# Shaping a nanobody against an alphaproteobacterial membrane-binding protein

How does a binder cover a surface where aromatic rings lie among charged groups? Burying the rings is generally favorable, but a charge stripped of water needs a new partner. Our target, a membrane-binding protein from Alphaproteobacteria, poses this problem across its β-strands and adjoining loops.

The target sequence, possibly a single domain: MNRLTPILLTTLLCLTSSIALGETVSTSDLEKRSGIIYKKKSNIPFTGSVKGSSVDGYFFKKTYKNGQVAGPYESYHKNGQLWFRGSFKNGKYEGRWESYYSDGRLNHQYTGTYKNGEKISD

The starting nanobody (VHH): QVQLQESGGGLVQAGGSLRLSCATSTHTYIPLYFAWFRQAPGKEREFVAVLDVSEGTTDYANSVKNRFTISRDNAKNTVYLQMNSLKPEDTAVYYCAAEDVATDYVGQKFRFNWGQGTQVTVSS

Predicted structure:
Amino acid sequence: MNRLTPILLTTLLCLTSSIALGETVSTSDLEKRSGIIYKKKSNIPFTGSVKGSSVDGYFFKKTYKNGQVAGPYESYHKNGQLWFRGSFKNGKYEGRWESYYSDGRLNHQYTGTYKNGEKISD
Amino acid sequence: QVQLQESGGGLVQAGGSLRLSCATSTHTYIPLYFAWFRQAPGKEREFVAVLDVSEGTTDYANSVKNRFTISRDNAKNTVYLQMNSLKPEDTAVYYCAAEDVATDYVGQKFRFNWGQGTQVTVSS
């Protein structure tokens, strides 16, 4: 049965890696307060990276600046092949993005240069 | 994050068909999964169908298997739920759901972005 249950959804996570300052942590080390991401027990908005995985086995690394997604992003197909590489600015796709199928072929649909969340060139 | 808007709900007699549509409000998202859920009055929201965009595979709740089909028109940025052989038990608000590259897991109970829902009522 492939139903998405509340229990299954709450266990979508995750790598538990945690490193101080400019650091990579897991999603379980973080919490959201009024839309801003913090490390648990900190009152300073989080700056650093988060590693995580989905229930389907793909995994990702996201970067946050002052509690908002900003900076480098990488994700990988279940077989370890690069899926997406790019960056965010103010929560939107920004700059050069690369996308690949699980067999390593370039995905031209999503590969390109982005500004303010919009693909503006290949 | 992707924004979602459902349409196509309504009143239908048992044994009939409906097709629900889920339009995205932006061309700039990069989708990973699309899904349909439903919620009948007084009950928890339950899974109906899922589409894995990367693999092109689908899966369904047992109660709708072989009657419902999830599909996507990539060119129109629209996800569909074709519902055939409808039963009164299918009466519910149907929600489109999506996960995209920008989806934020922190602080979310479910990892989906959700639409507002569309009512389907199946009369006997």
């Amino acid at each position: 049965m492939n139903r998405l249950t509340p229990i299954l959804l709450t266990t979508l996570l995750c790598l538990t890696s945690s490193i101080a300052l400019g650091e990579t942590v897991s999603t379980s080390d973080l919490e959201k307060r009024s839309g801003i991401i913090y490390k648990k027990k900190s009152n300073i908005p989080f700056t650093g990276s988060v590693k995580g995985s989905s229930v389907d086995g793909y995994f990702f690394k996201k970067t946050y600046k002052n509690g908002q997604v900003a900076g480098p992003y990488e994700s990988y197909h279940k077989n370890g092949q690069l899926w997406f590489r790019g960056s965010f600015k103010n929560g939107k796709y920004e700059g050069r993005w690369e996308s690949y199928y699980s067999d390593g072929r370039l995905n031209h649909q999503y590969t390109g240069t982005y500004k303010n969340g919009e693909k503006i060139s290949d | 994050q992707v924004q979602l808007q459902e349409s196509g709900g309504g009143l239908v007699q048992a044994g009939g068909s409906l097709r629900l549509s889920c339009a995205t409000s932006t061309h700039t998202y990069i989708p990973l999964y699309f899904a349909w859920f439903r919620q009948a009055p007084g009950k928890e929201r339950e899974f109906v169908a899922v589409l894995d965009v990367s693999e092109g595979t689908t899966d369904y709740a047992n109660s709708v298997k072989n009657r419902f089909t999830i599909s996507r028109d990539n060119a129109k940025n629209t996800v569909y739920l074709q519902m055939n052989s409808l039963k009164p038990e299918d009466t519910a608000v149907y929600y489109c759901a999506a996960e995209d590259v920008a989806t934020d897991y922190v602080g979310q109970k479910f990892r989906f972005n959700w639409g507002q829902g569309t009512q389907v009522t199946v009369s006997s």

All structures and outcomes here come from computational prediction, and nothing is measured in the laboratory. Numbering is sequential along each chain and follows no antibody scheme. Target residues are always labelled as such, and all others belong to the binder. Each mutant is compared with the working design, the best so far.

## P31G

P31 in CDR1 rests against target Y110. Replacing it with glycine leaves predicted binding about the same. G31 hydrogen-bonds to that tyrosine through its backbone, perhaps offsetting the lost packing. The working design keeps proline.

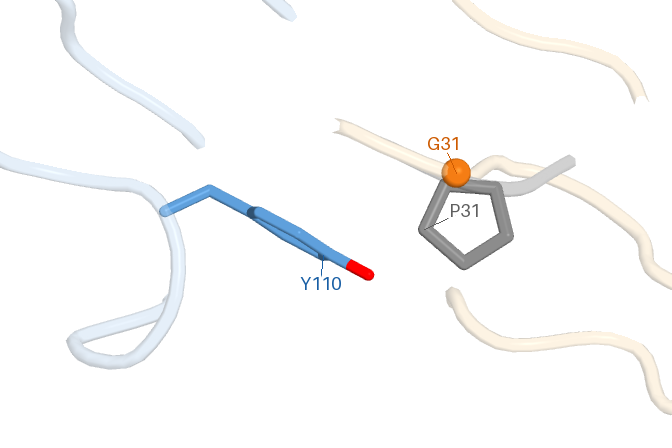
P31G beside target Y110, with the old side chain in gray, the new in orange and target residues in blue. Each close-up shows one of several predicted models, with close polar atoms joined by dashes; some don't hold up in repeat predictions, and the text doesn't count them.

## V101P

V101 in CDR3 sits among target Y73, F84, Y93 and W97. Proline here gives a predicted gain and is carried forward.

P101 lies against target Y73, F88 and W97, and its backbone hydrogen-bonds to target K62. Elsewhere, T28 gains a hydrogen bond to target E118. Proline may hold the loop in a suitable shape while still offering the rings a nonpolar surface.

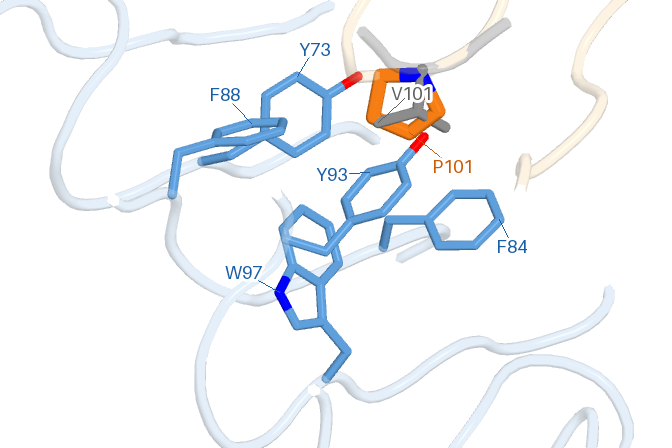
V101P among target Y73, F84, F88, Y93 and W97.

## P101E/V106I

This mutant replaces that proline along with V106, which touches target L30, E31, K32 and I37. The pair is predicted to impair binding and is dropped. No reliable arrangement of the complex emerges. Burying glutamate among aromatic rings is a plausible cost, although the bulkier isoleucine could also contribute.

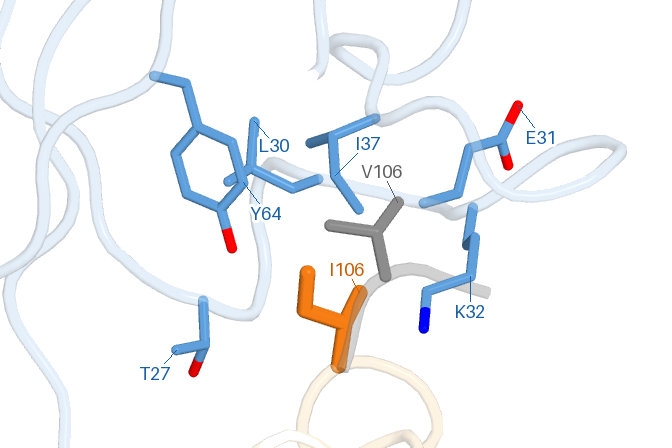
V106I with target T27, L30, E31, K32, I37 and Y64.

## I30S/E99D

I30 in CDR1 covers target F84, Y93 and Y110, while E99 in CDR3 touches and hydrogen-bonds to target Y58. Shortening both brings a large predicted loss, so the working design stands.

The binder cannot be placed with confidence. Serine may leave the aromatic patch bare when no neighbor covers it, but the two replacements are not tested separately.

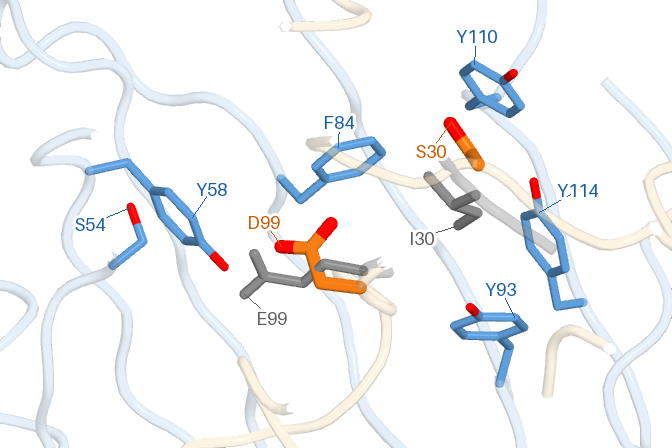
I30S/E99D laid onto the earlier design's pose, near target Y58, F84, Y93 and Y110.

## R111K

R111 in CDR3 donates a hydrogen bond to the backbone of target S53. Lysine is computed to be roughly neutral. It makes the same bond, suggesting that either long, positive side chain can serve. Arginine stays.

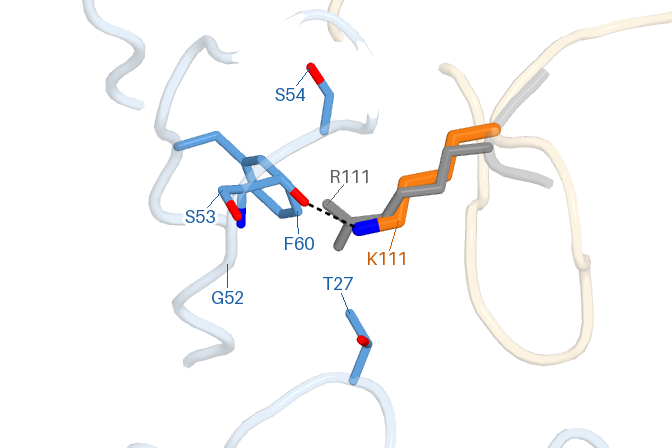
R111K near target G52, S53, S54 and F60.

## Y29L/D52R

Y29 in CDR1 only grazes target Y93 and Y110, and D52 in CDR2 has marginal contact with target W83. Together the replacements are predicted to improve binding, and both are kept.

R52 forms a salt bridge with target D56, while L29 merely brushes target Y110. S54 gains a hydrogen bond to target H77, though the bonds from T28 to target E118 and from E55 to target S102 disappear. Turning a negative charge positive beside the target's aspartate is the likeliest explanation, but leucine's share is unknown.

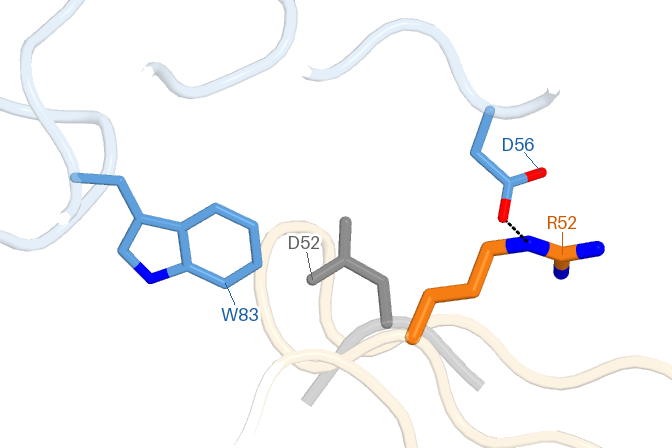
D52R with target D56 and W83.

## I30G/Q108G

I30 now contacts target F84, Y93, W97, Y110 and Y114, whereas Q108 in CDR3 has no consistent partner. The double glycine mutant is computed to be favorable and becomes the working design.

Neither glycine makes much contact, but L29 now settles against target F84, Y93 and W97. Some packing by T28, P31 and P101 is lost. A more flexible CDR1 may let leucine take over isoleucine's job, which would explain why a small residue 30 is acceptable here. G108, just reaching target T27 and S28, may also help.

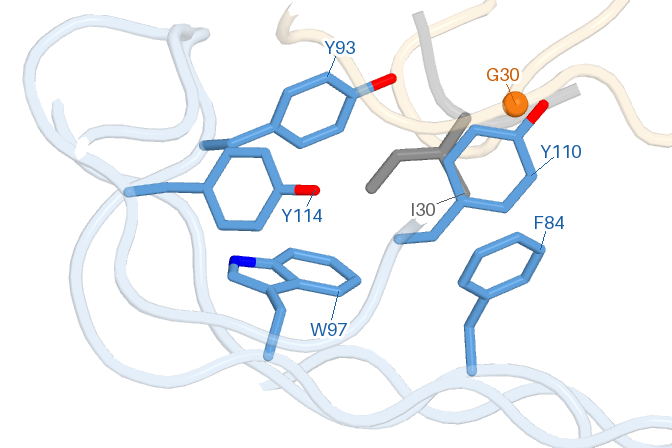
I30G with target F84, Y93, W97, Y110 and Y114.

## L32Y/Y33A/F110R

In CDR1, L32 touches target Y58, W83 and F84, and Y33 lies against target S54, D56 and Y58, hydrogen-bonding to the first two. F110 in CDR3 also touches target S54. The result is a predicted gain, and all three replacements carry forward.

Y32 retains leucine's partners and adds hydrogen bonds to target Y73 and S75. A33 gives up most contact, while R110 makes a salt bridge to target D56. Tyrosine's combination of ring and hydroxyl, along with the new charge pair, may outweigh two apparent costs: E99 now lies near the like-charged target D56, and E55 loses a salt bridge to target K78.

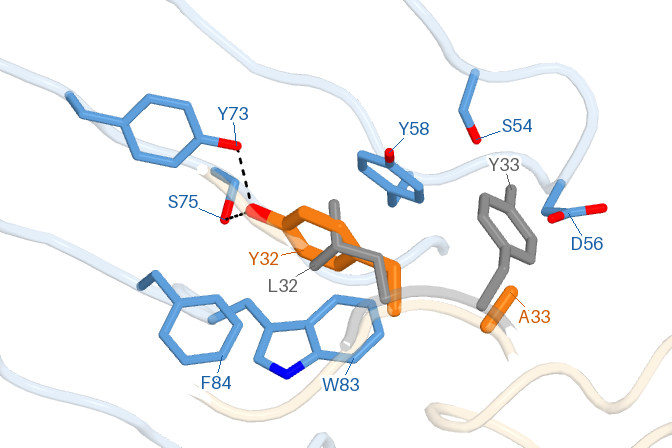
L32Y and Y33A with target D56, Y58, Y73, S75, W83 and F84.

## D104E/Y105K

In CDR3, D104 forms a salt bridge with target K32, hydrogen-bonds to target Y64 and touches target I37. Y105 meets target T27, S54 and F60 and bonds to the backbone of target V55. This mutant is computed to be strongly unfavorable and is discarded.

Its placement is too uncertain to read contacts from. The longer acid may disturb the polar geometry, and lysine may substitute poorly for a flat ring.

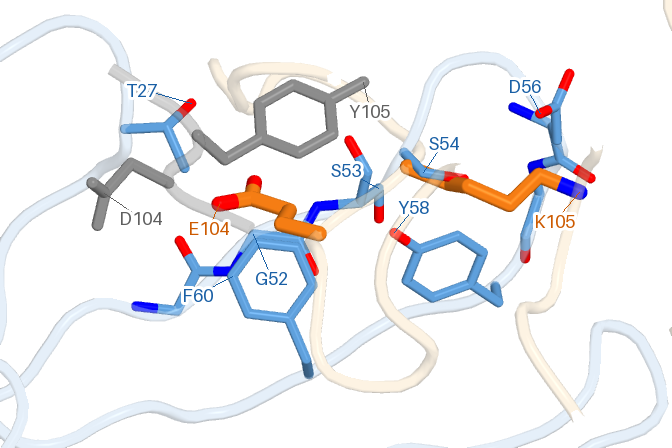
D104E/Y105K laid onto the earlier design's pose, near target T27, S54, D56 and F60.

## G108R

G108 shares a backbone-to-backbone hydrogen bond with target T27. Arginine produces a predicted loss, so glycine remains.

R108 finds no lasting partner, and neighboring G107 loses its backbone bond to target L30. Y105 trades contact with target S54 for a hydrogen bond to target Y58. Glycine probably permits a close approach or backbone conformation that arginine hinders.

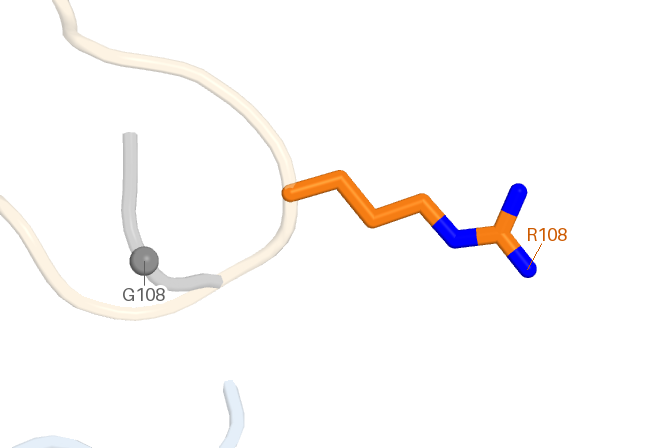
G108R, with the old binder laid onto the new pose and no target residue close enough to draw.

## L29E/R52K/Y105N

L29 covers target F84, Y93, W97, Y110 and Y114, R52 pairs with target D56, and Y105 lies against target T27, S54 and F60. Changing all three is predicted to impair binding severely, and none is kept.

E29 retains only target Y93, and K52 touches target D56 without a salt bridge. N105 keeps target F60 and bonds to target K62, while D104 loses its bond to target Y64. Reduced aromatic coverage and weaker charge pairing could both contribute.

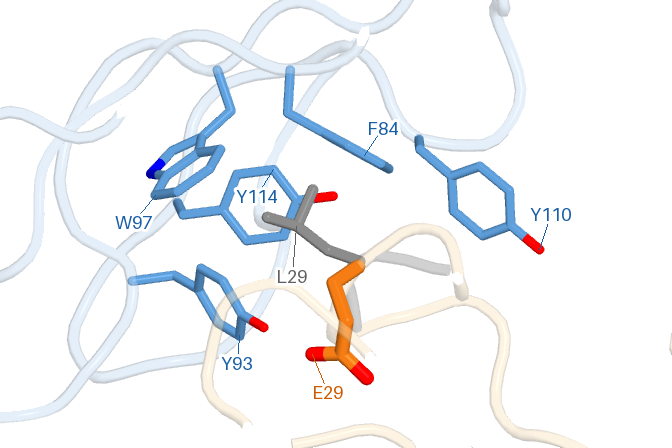
L29E with target F84, Y93, W97, Y110 and Y114.

## A102L/G108R

A102 in CDR3 nestles against target F88 and Y93, with a backbone hydrogen bond to the latter, and G108 bonds to target T27. A large predicted loss follows, leaving the working design unchanged.

L102 still touches both rings but loses its hydrogen bond. The backbone bonds at 107 and 108 vanish again, as does the bond from E99 to target Y58. Since this mutant fares worse than G108R alone, leucine probably adds a penalty, perhaps through crowding.

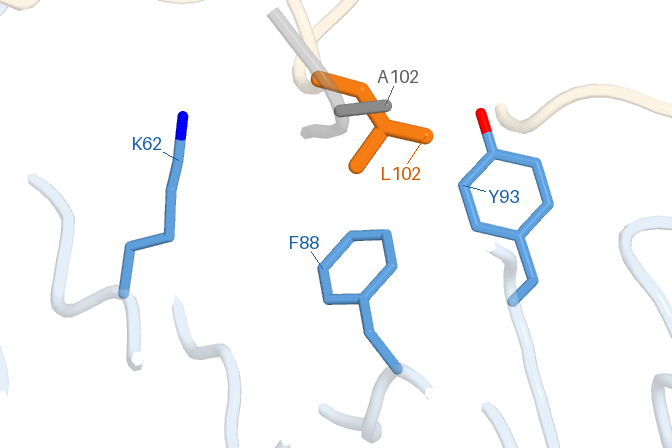
A102L with target K62, F88 and Y93.

## S54R/R110F

The binder's S54, in CDR2, touches target H77 and W83 and hydrogen-bonds to the histidine. R110 pairs with target D56. The combination is computed to be highly unfavorable and is set aside.

R54 preserves serine's contacts, but F110 has no stable partner, and V53 loses contact with target W83. The missing salt bridge is a likely cause, although arginine's bulk may also displace CDR2.

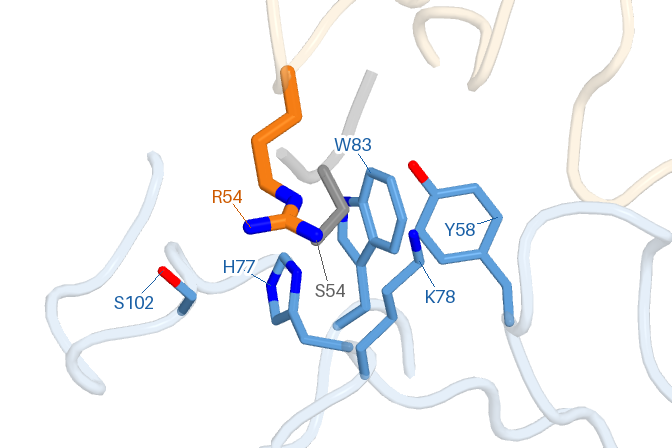
S54R with target Y58, H77, K78, W83 and S102.

## L29P/G30S

L29 spans its five target aromatics, while G30 scarcely reaches target F84 and Y110. Predicted binding is essentially unchanged, and the working design keeps L29 and G30.

P29 holds target F84, Y93 and Y114, S30 picks up target Y110, and N74 gains a hydrogen bond to target Q109. Serine at 30 thus seems tolerable when residue 29 covers the patch.

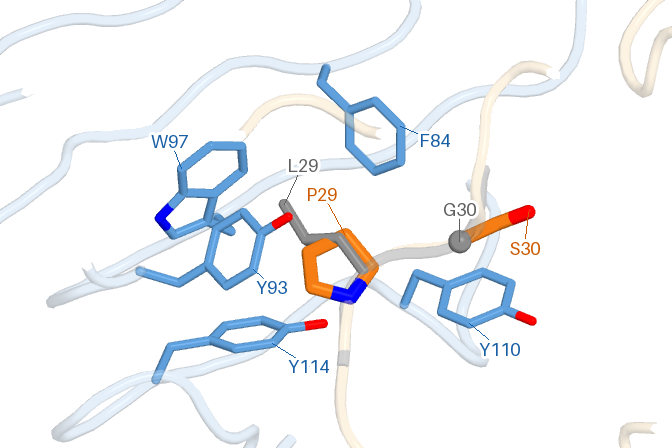
L29P/G30S with target F84, Y93, W97, Y110 and Y114.

## E99D/A102S

E99 hydrogen-bonds to target Y58 but lies near the negative target D56, and A102 contacts target F88 and Y93. These replacements yield a predicted gain and are adopted.

D99 keeps the same contacts, including the like-charge approach. S102 preserves alanine's interactions and adds a backbone hydrogen bond to target K62, while L29 releases target Y110. The added bond may help, although neither replacement can take sole credit. E99D also appeared in a large predicted loss with I30S, a reminder that a combination's outcome need not apply to each part.

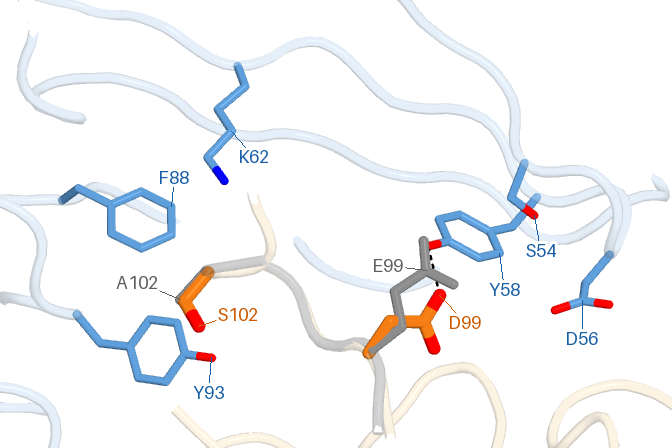
E99D/A102S with target D56, Y58, K62, F88 and Y93.

## The resulting design

The E99D/A102S mutant is the best overall, with a large predicted gain over the start. It carries Y29L/I30G/L32Y/Y33A/D52R/E99D/V101P/A102S/Q108G/F110R.

Its sequence: QVQLQESGGGLVQAGGSLRLSCATSTHTLGPYAFAWFRQAPGKEREFVAVLRVSEGTTDYANSVKNRFTISRDNAKNTVYLQMNSLKPEDTAVYYCAADDPSTDYVGGKRRFNWGQGTQVTVSS

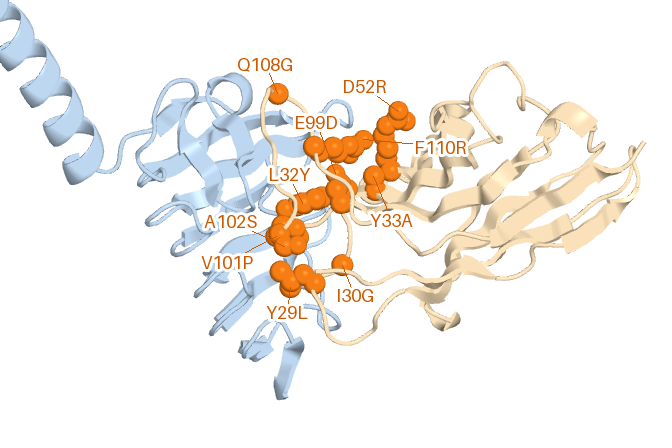
The final complex, with the target in pale blue, the binder in pale orange and side chains that differ from the start as orange spheres.

## What this target wants from a binder

The predictions favor nonpolar cover for target F84, Y93 and W97, supplied by L29 and P101. Nearby, Y32 combines aromatic packing with hydrogen bonds to target Y73 and S75, and Y105 covers target F60. They also favor complementary charges: arginines at 52 and 110 for target D56, and aspartate at 104 for target K32 and K62.

Backbone contacts carry much of the remaining modelled interface. Residues 101 to 103 bond to target K62, with a small side chain preferred at 102, and glycines 107 and 108 pair with the target backbone at T27 and L30.

The predictions argue against acids at 29 or 101, bulk at 102 or 108, and giving up the ring at 105 or the arginines facing target D56. Of these warnings, only the one for position 108 rests on a single replacement, and the rest are inferred from combined changes.